Mutants of a nanobody designed against a DUF4890 domain-containing protein

The target is a DUF4890 domain-containing protein from Bacteroidota, possibly a single domain of it.

Target sequence: MKKLIILGAFILTAGLVSAQTQTKKVNQRQKNQTERITKGVKSGELTKKETKNLARQQRDIRRTKRAAKSDGKVTKKERAVIHSKQNAASRNIKRKKNNDRSRN

Starting nanobody, numbered sequentially along the chain: QVKLEESGGGLVQAGGSLRLSCAASERPDDFYGMAWFRQAPGAEREFVAVILWSDGDTYYADSVKGRFTISRDNAKVTVYLQMNNLKREDTAVYFCAVLAGFFPYDDLEEYDYWGQGTQVTVSS

The two are predicted to dock like this:
Amino acid sequence: MKKLIILGAFILTAGLVSAQTQTKKVNQRQKNQTERITKGVKSGELTKKETKNLARQQRDIRRTKRAAKSDGKVTKKERAVIHSKQNAASRNIKRKKNNDRSRN
Amino acid sequence: QVKLEESGGGLVQAGGSLRLSCAASERPDDFYGMAWFRQAPGAEREFVAVILWSDGDTYYADSVKGRFTISRDNAKVTVYLQMNNLKREDTAVYFCAVLAGFFPYDDLEEYDYWGQGTQVTVSS
């Protein structure tokens, strides 16, 4: 009884820390990119069409992360895929906010 | 699992008021705000109002501007909709939803969690 309780607690603790560590940077990048898009929408730097394009990218990222987390573990390959998508989205946000178009 | 529970619907005469409430059982990871949508019989579900959680900014459908006010309880994951000067056209099932994606906020695809809905009926 005592050994089983200790082992169970240890396994749960280790699992929670590993899962949090595995998606911590992804989560921070999602928050950052959402803030960058929000600022562009409020300032008028992003057109309605550009906003929809950026939103579709963020939706894909969000759904890819959720799928990766669905079995309780996020693999190196899954993290690499999510970060690759976030890299493309970051470049796209920068390009669209820095062009001469404005929201009509 | 996040669950949304709406309350406050009912029957009201035109020109009257109602206040809707919606509470989430917990705050999901992807959470940027809460919104109300509505669906009249035979129609598509349409955006009504959204409140962003980071700064409290609000946005409204043109059809409800000046009549409806969305607000939140900062201490809870709870949103309210004060509906004034109600019209027959406001008759619908009102749904609470969690904004997971952020933009465009009037797109159903950006909302990952939905309530079961509460009926609002405006009589002449």

All complexes are modeled, and every binding outcome is a prediction drawn from them rather than a measurement.

The first mutant combines A100→V and D107→E in the binder's CDR3, where A100 rests against target R62 and D107 forms a salt bridge with target R59. The predicted consequence is weakened binding. V100 still meets R62, but the longer E107 pairs with target K52 instead, and salt bridges to target R63 and R66 are lost elsewhere. This rearrangement of charge pairs may be the cost. The starting design remains the parent sequence.

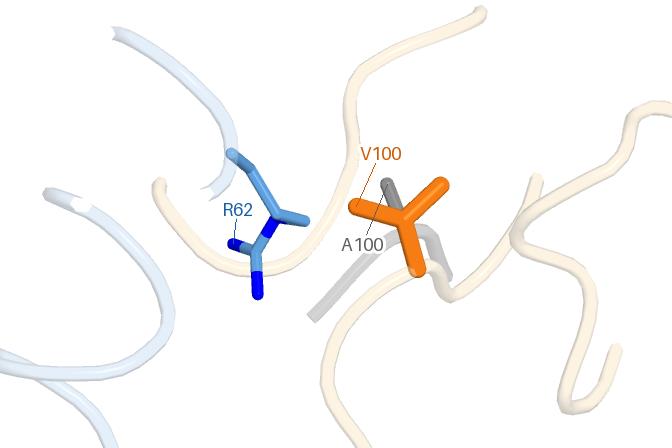
A100→V beside target R62, with the old side chain gray, the new one orange and target residues blue. Here and below, any dashes link polar atoms that lie close in one sampled model; a bond that most other predictions lack is treated as absent in the text.

Y32→K replaces a CDR1 ring lying against target T34, and A100→P alters the residue beside target R62. Following these mutations, the modeled complex shows impaired binding. P100 keeps its contact, but K32 finds no stable partner and the binder shifts. Lysine plausibly suits this positively charged surface poorly, though proline may also constrain CDR3.

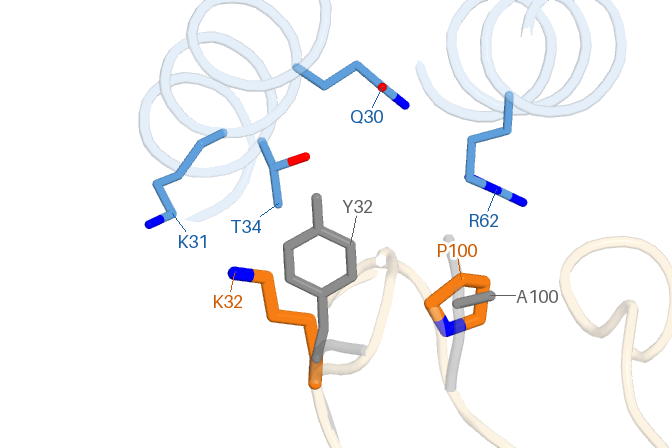
Y32→K and A100→P with target Q30, K31, T34 and R62.

D30→E lengthens a CDR1 acid that touches target R62 and bridges to K65 and R66, while A100→T adds a hydroxyl next to R62. Compared with the parent sequence, the pair produces tighter predicted binding. Binder E30 keeps those contacts and gains a hydrogen bond to target Q30, T100 hydrogen-bonds to R62, and binder D112 gains a salt bridge to R63. Either new side chain could be responsible, and both are carried forward.

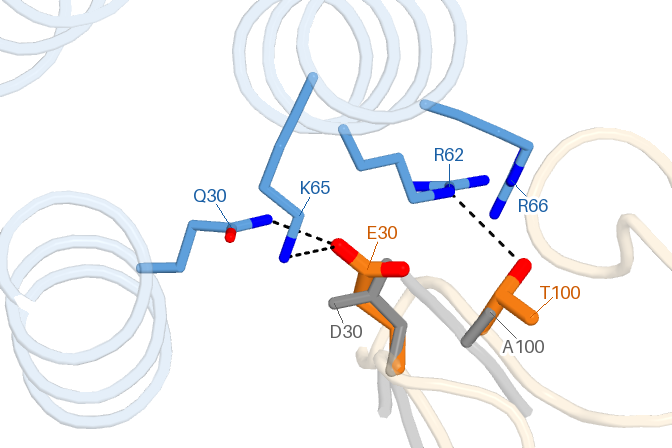
D30→E and A100→T with target Q30, R62, K65 and R66.

D29→R reverses a CDR1 charge paired with target K65 and K69, and Y32→S removes the ring from target T34. Per the model, this mutant probably lowers affinity sharply. It cannot be placed reliably on the target, so its contacts are unknown, but an arginine facing two lysines would be expected to repel them.

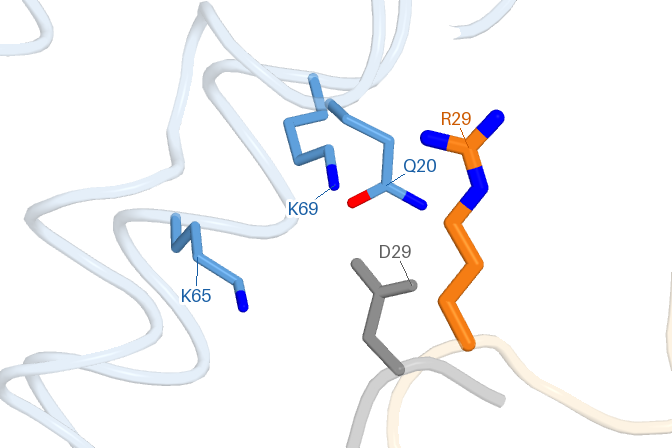
D29→R with target Q20, K65 and K69.

Y32→D puts an acid at the contact with target T34. E109→D shortens a CDR3 residue that lies along target R59, bridges to R63 and makes a backbone hydrogen bond to R62. The computed consequence is greatly weakened binding, with no dependable docking arrangement. Added negative charge does not compensate, perhaps because both replacements offer less packing surface.

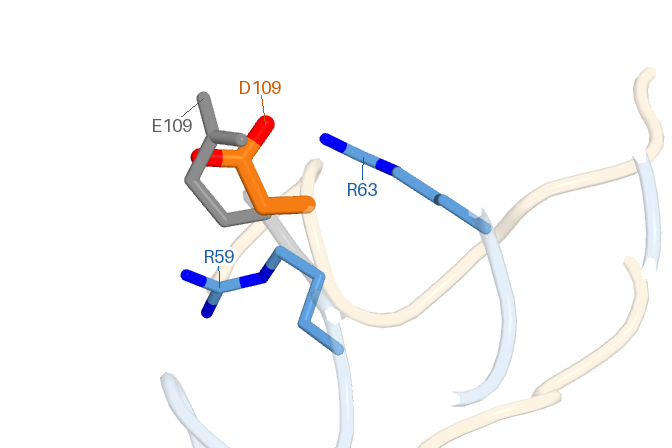
E109→D with target R59 and R63.

F103→N makes polar a CDR3 residue resting on target T38, and E109→W places a bulky ring at the site contacting target R59, R62 and R63. Following these mutations, predicted binding is severely impaired. The binder's position becomes uncertain, and lost hydrophobic contact at 103 cannot be separated from lost charge or crowding at 109.

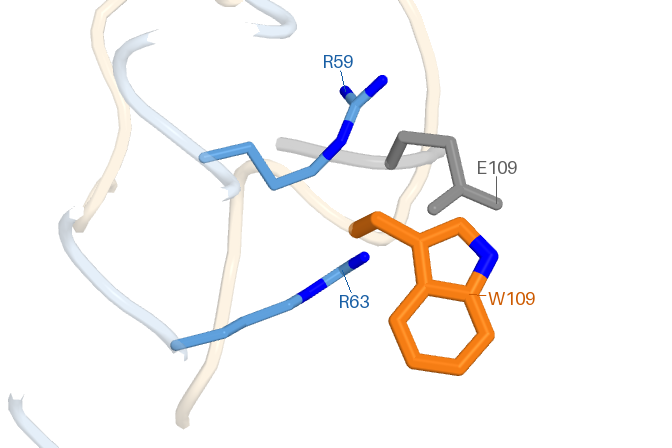
E109→W with target R59 and R63.

E109→L alone changes the same neighbor of target R59, R62 and R63. Relative to the parent sequence, it produces looser modeled binding. Leucine preserves the packing against R59 and the backbone hydrogen bond to R62, but cannot bridge to R63. The missing charge pair is the likely cost in this background.

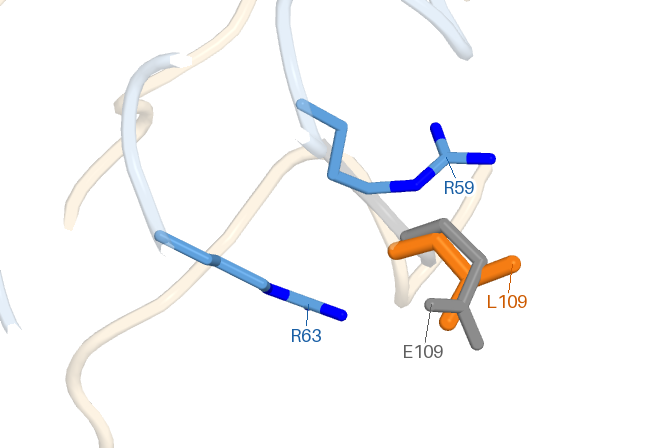
E109→L with target R59 and R63.

D29→N neutralizes the partner of target K65 and K69, and Y113→W changes a CDR3 residue hydrogen-bonded to target R66. Per the model, the combination probably lowers affinity. N29 only grazes the lysines, W113 lies against R66 without the hydrogen bond, and binder F103 leaves target T38. Any of these losses could contribute.

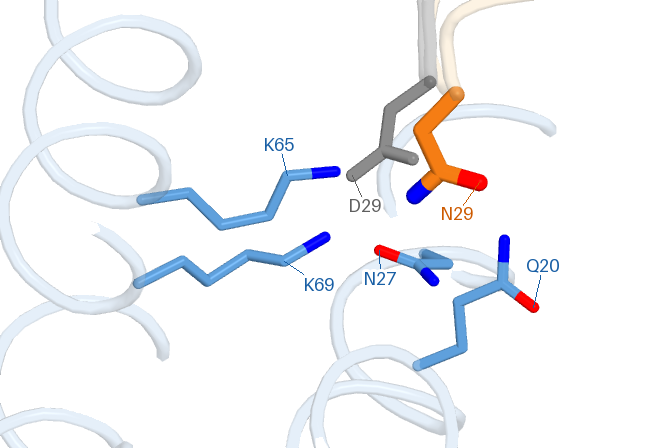
D29→N with target Q20, N27, K65 and K69.

Y32→G and Y113→T remove the binder tyrosines that contact target T34 and R66, respectively. The predicted consequence is much weaker binding, and the model finds no convincing placement. Losing two rings may deprive the loops of both target contacts and internal support.

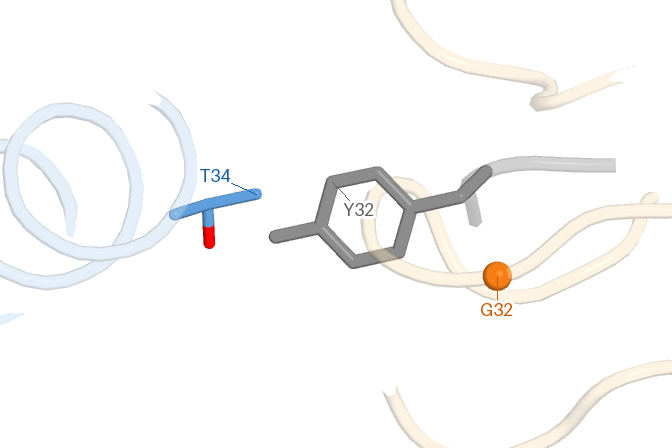
Y32→G with target T34.

D112→Q neutralizes a CDR3 acid that forms salt bridges with target R62, R63 and R66. Following this single mutation, the modeled complex shows severely impaired binding and an unreliable geometry. Glutamine can hydrogen-bond but cannot offset the arginines' charge, which suggests that this carboxylate is an important anchor.

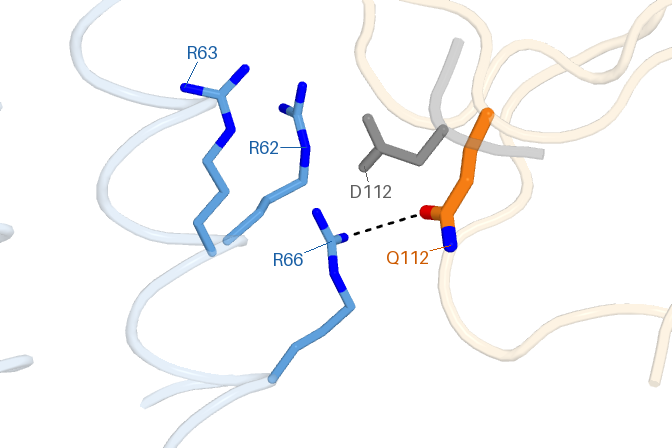
D112→Q with target R62, R63 and R66.

F102→S replaces a CDR3 ring pressed against target T34 and T38. Compared with the parent sequence, it produces tighter computed binding. Serine scarcely reaches the target, but binder Y32 now touches K31, and D55 and D57 in CDR2 bridge to K42, although E110 and D112 each lose a salt bridge. Removing bulk may let CDR2 settle closer. This mutant becomes the parent sequence.

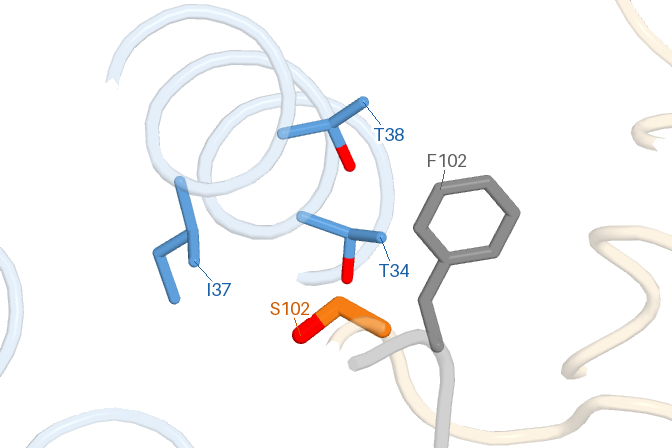
F102→S with target T34, I37 and T38.

Y32→F removes the hydroxyl from the ring touching target K31 and T34, while G101→Y enlarges a CDR3 residue that only skims target T34 and R62. Per the model, the pair probably lowers affinity greatly. F32 meets target T34 and E35, and Y101 covers Q30, K31 and T34, but contacts with K42, K52 and R59 are lost elsewhere. The added ring may wedge the binder away from its other anchors.

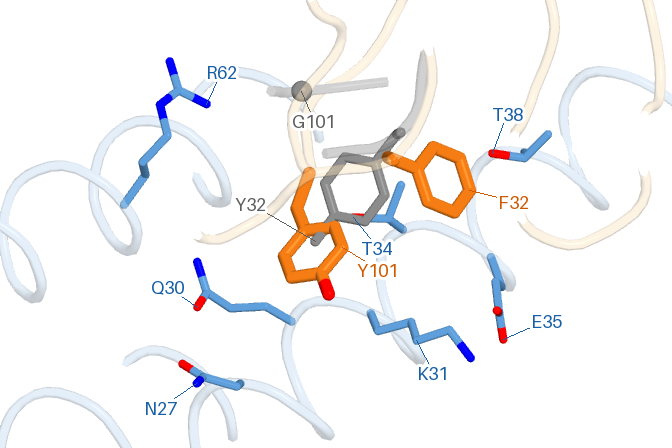
Y32→F and G101→Y with nearby target residues, including Q30, K31, T34 and E35.

D57→P removes a CDR2 salt bridge to target K42, and Y105→A truncates a CDR3 residue in marginal contact with target T38. The predicted consequence is greatly weakened binding. Neither replacement holds a contact, the binder moves, and its D55 also loses K42. Proline may distort CDR2, or Y105 may have supported CDR3.

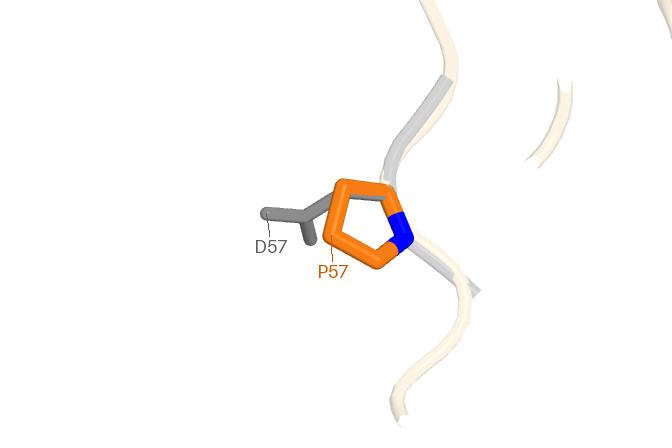
D57→P, with the old binder superposed on the new pose and no target residue close enough to draw.

F103→W enlarges the binder ring on target T38 and V41, and D112→W replaces the acid bridging target R62 and R66. Following these mutations, the modeled complex shows impaired binding. W103 reaches target V41, K48 and T51, while W112 lies against R66 without salt bridges. Lost charge is again a plausible cause, perhaps cushioned by the new packing and a bridge from binder E110 to R62.

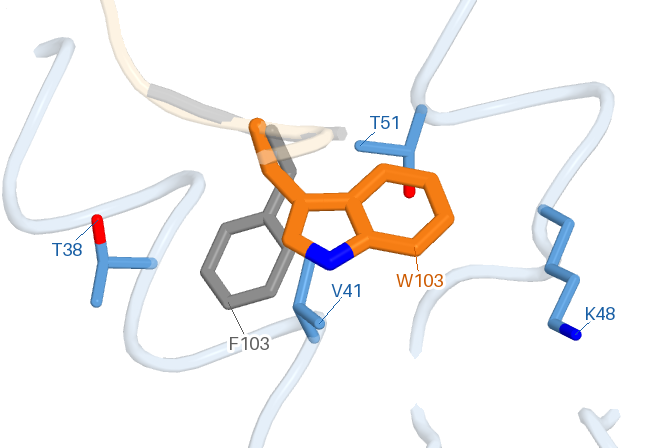
F103→W with target T38, V41, K48 and T51.

Y32→Q replaces the ring on target K31 and T34, and P104→Y changes a CDR3 proline resting on target K52. Against the parent sequence, the pair produces looser predicted binding. The binder shifts, with Q32 touching L7 near the target's N terminus and Y104 touching target L4, T51 and K52. These contacts apparently fail to repay the salt bridges lost at target K42 and K65.

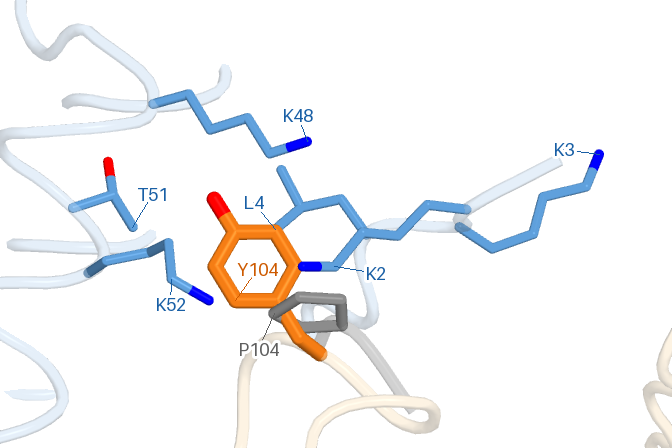
P104→Y near target L4, T51 and K52, with the old binder superposed on the new pose.

D29→T removes the acid paired with target K65 and K69, and T100→E introduces one where the binder now only brushes target R62 and R66. Per the model, this mutant probably leaves affinity about the same. T29 makes little contact, whereas E100 lies against R62 and bridges to R66, so gain and loss may cancel. The parent sequence is retained.

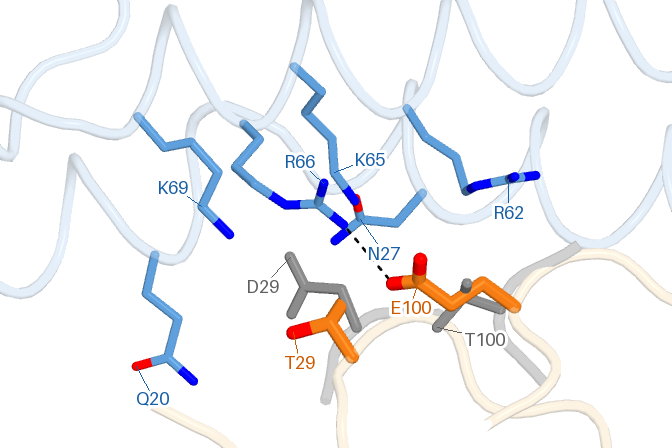
D29→T and T100→E with target residues including R62, K65, R66 and K69.

L52→W enlarges a CDR2 residue at the fringe of target K42, and E109→L again replaces the acid contacting target R59, R62 and R63. The predicted consequence is strengthened binding, and both mutations are kept. W52 only grazes target T38, while L109 holds R59 and R62 but gives up the R63 salt bridge. The contacts do not explain the gain. Since E109→L alone was unfavorable in an earlier parent sequence, W52 or the S102 background may make the difference.

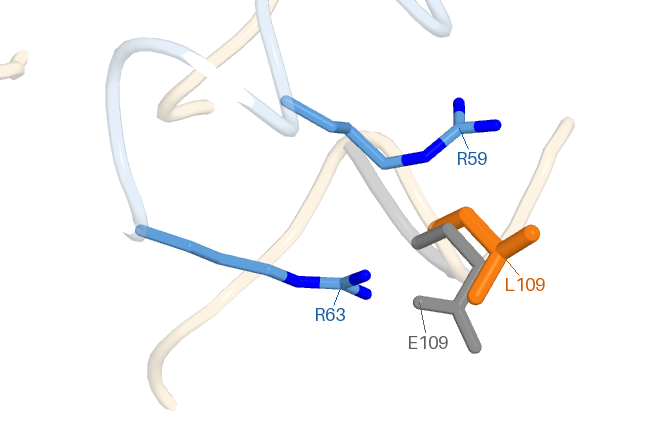
E109→L with target R59 and R63.

This mutant is the best overall. It carries D30→E, L52→W, A100→T, F102→S and E109→L, and is predicted to bind far better than the starting design.

Final sequence: QVKLEESGGGLVQAGGSLRLSCAASERPDEFYGMAWFRQAPGAEREFVAVIWWSDGDTYYADSVKGRFTISRDNAKVTVYLQMNNLKREDTAVYFCAVLTGSFPYDDLLEYDYWGQGTQVTVSS

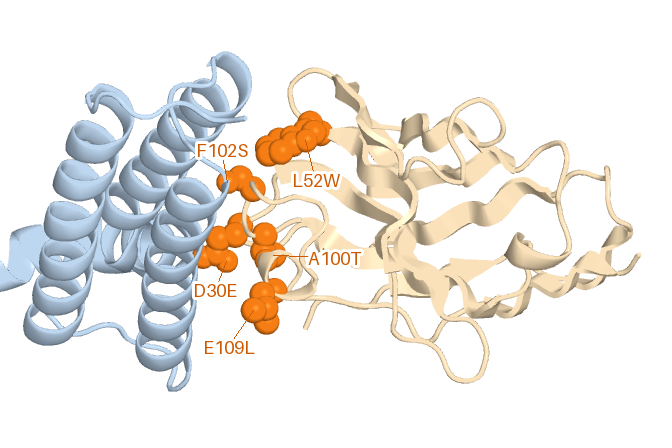
The final complex, with the target pale blue, the binder pale orange and side chains that differ from the start as orange spheres.

The predictions favor acids facing the target's basic helical surface: binder D112 at R62 and R66, E30 at K65 and R66, D29 at K65 and K69, E110 at R59, and D55 and D57 at K42. D112 has the clearest support from a single mutation. Uncharged contacts complete the interface, with binder Y32 on target T34, F103 on T38 and V41, P104 on K52, T100 on R62 and L109 on R59. Serine is preferred to phenylalanine at 102, whereas leucine at 109 is supported only alongside W52 and S102.

The predictions disfavor neutralizing D112 and, less certainly because the mutations came in pairs, placing positive charge at 29, bulk at 101 or proline at 57. Every mutant that replaces Y32 or F103 is also predicted to bind less well, though neither position is changed alone.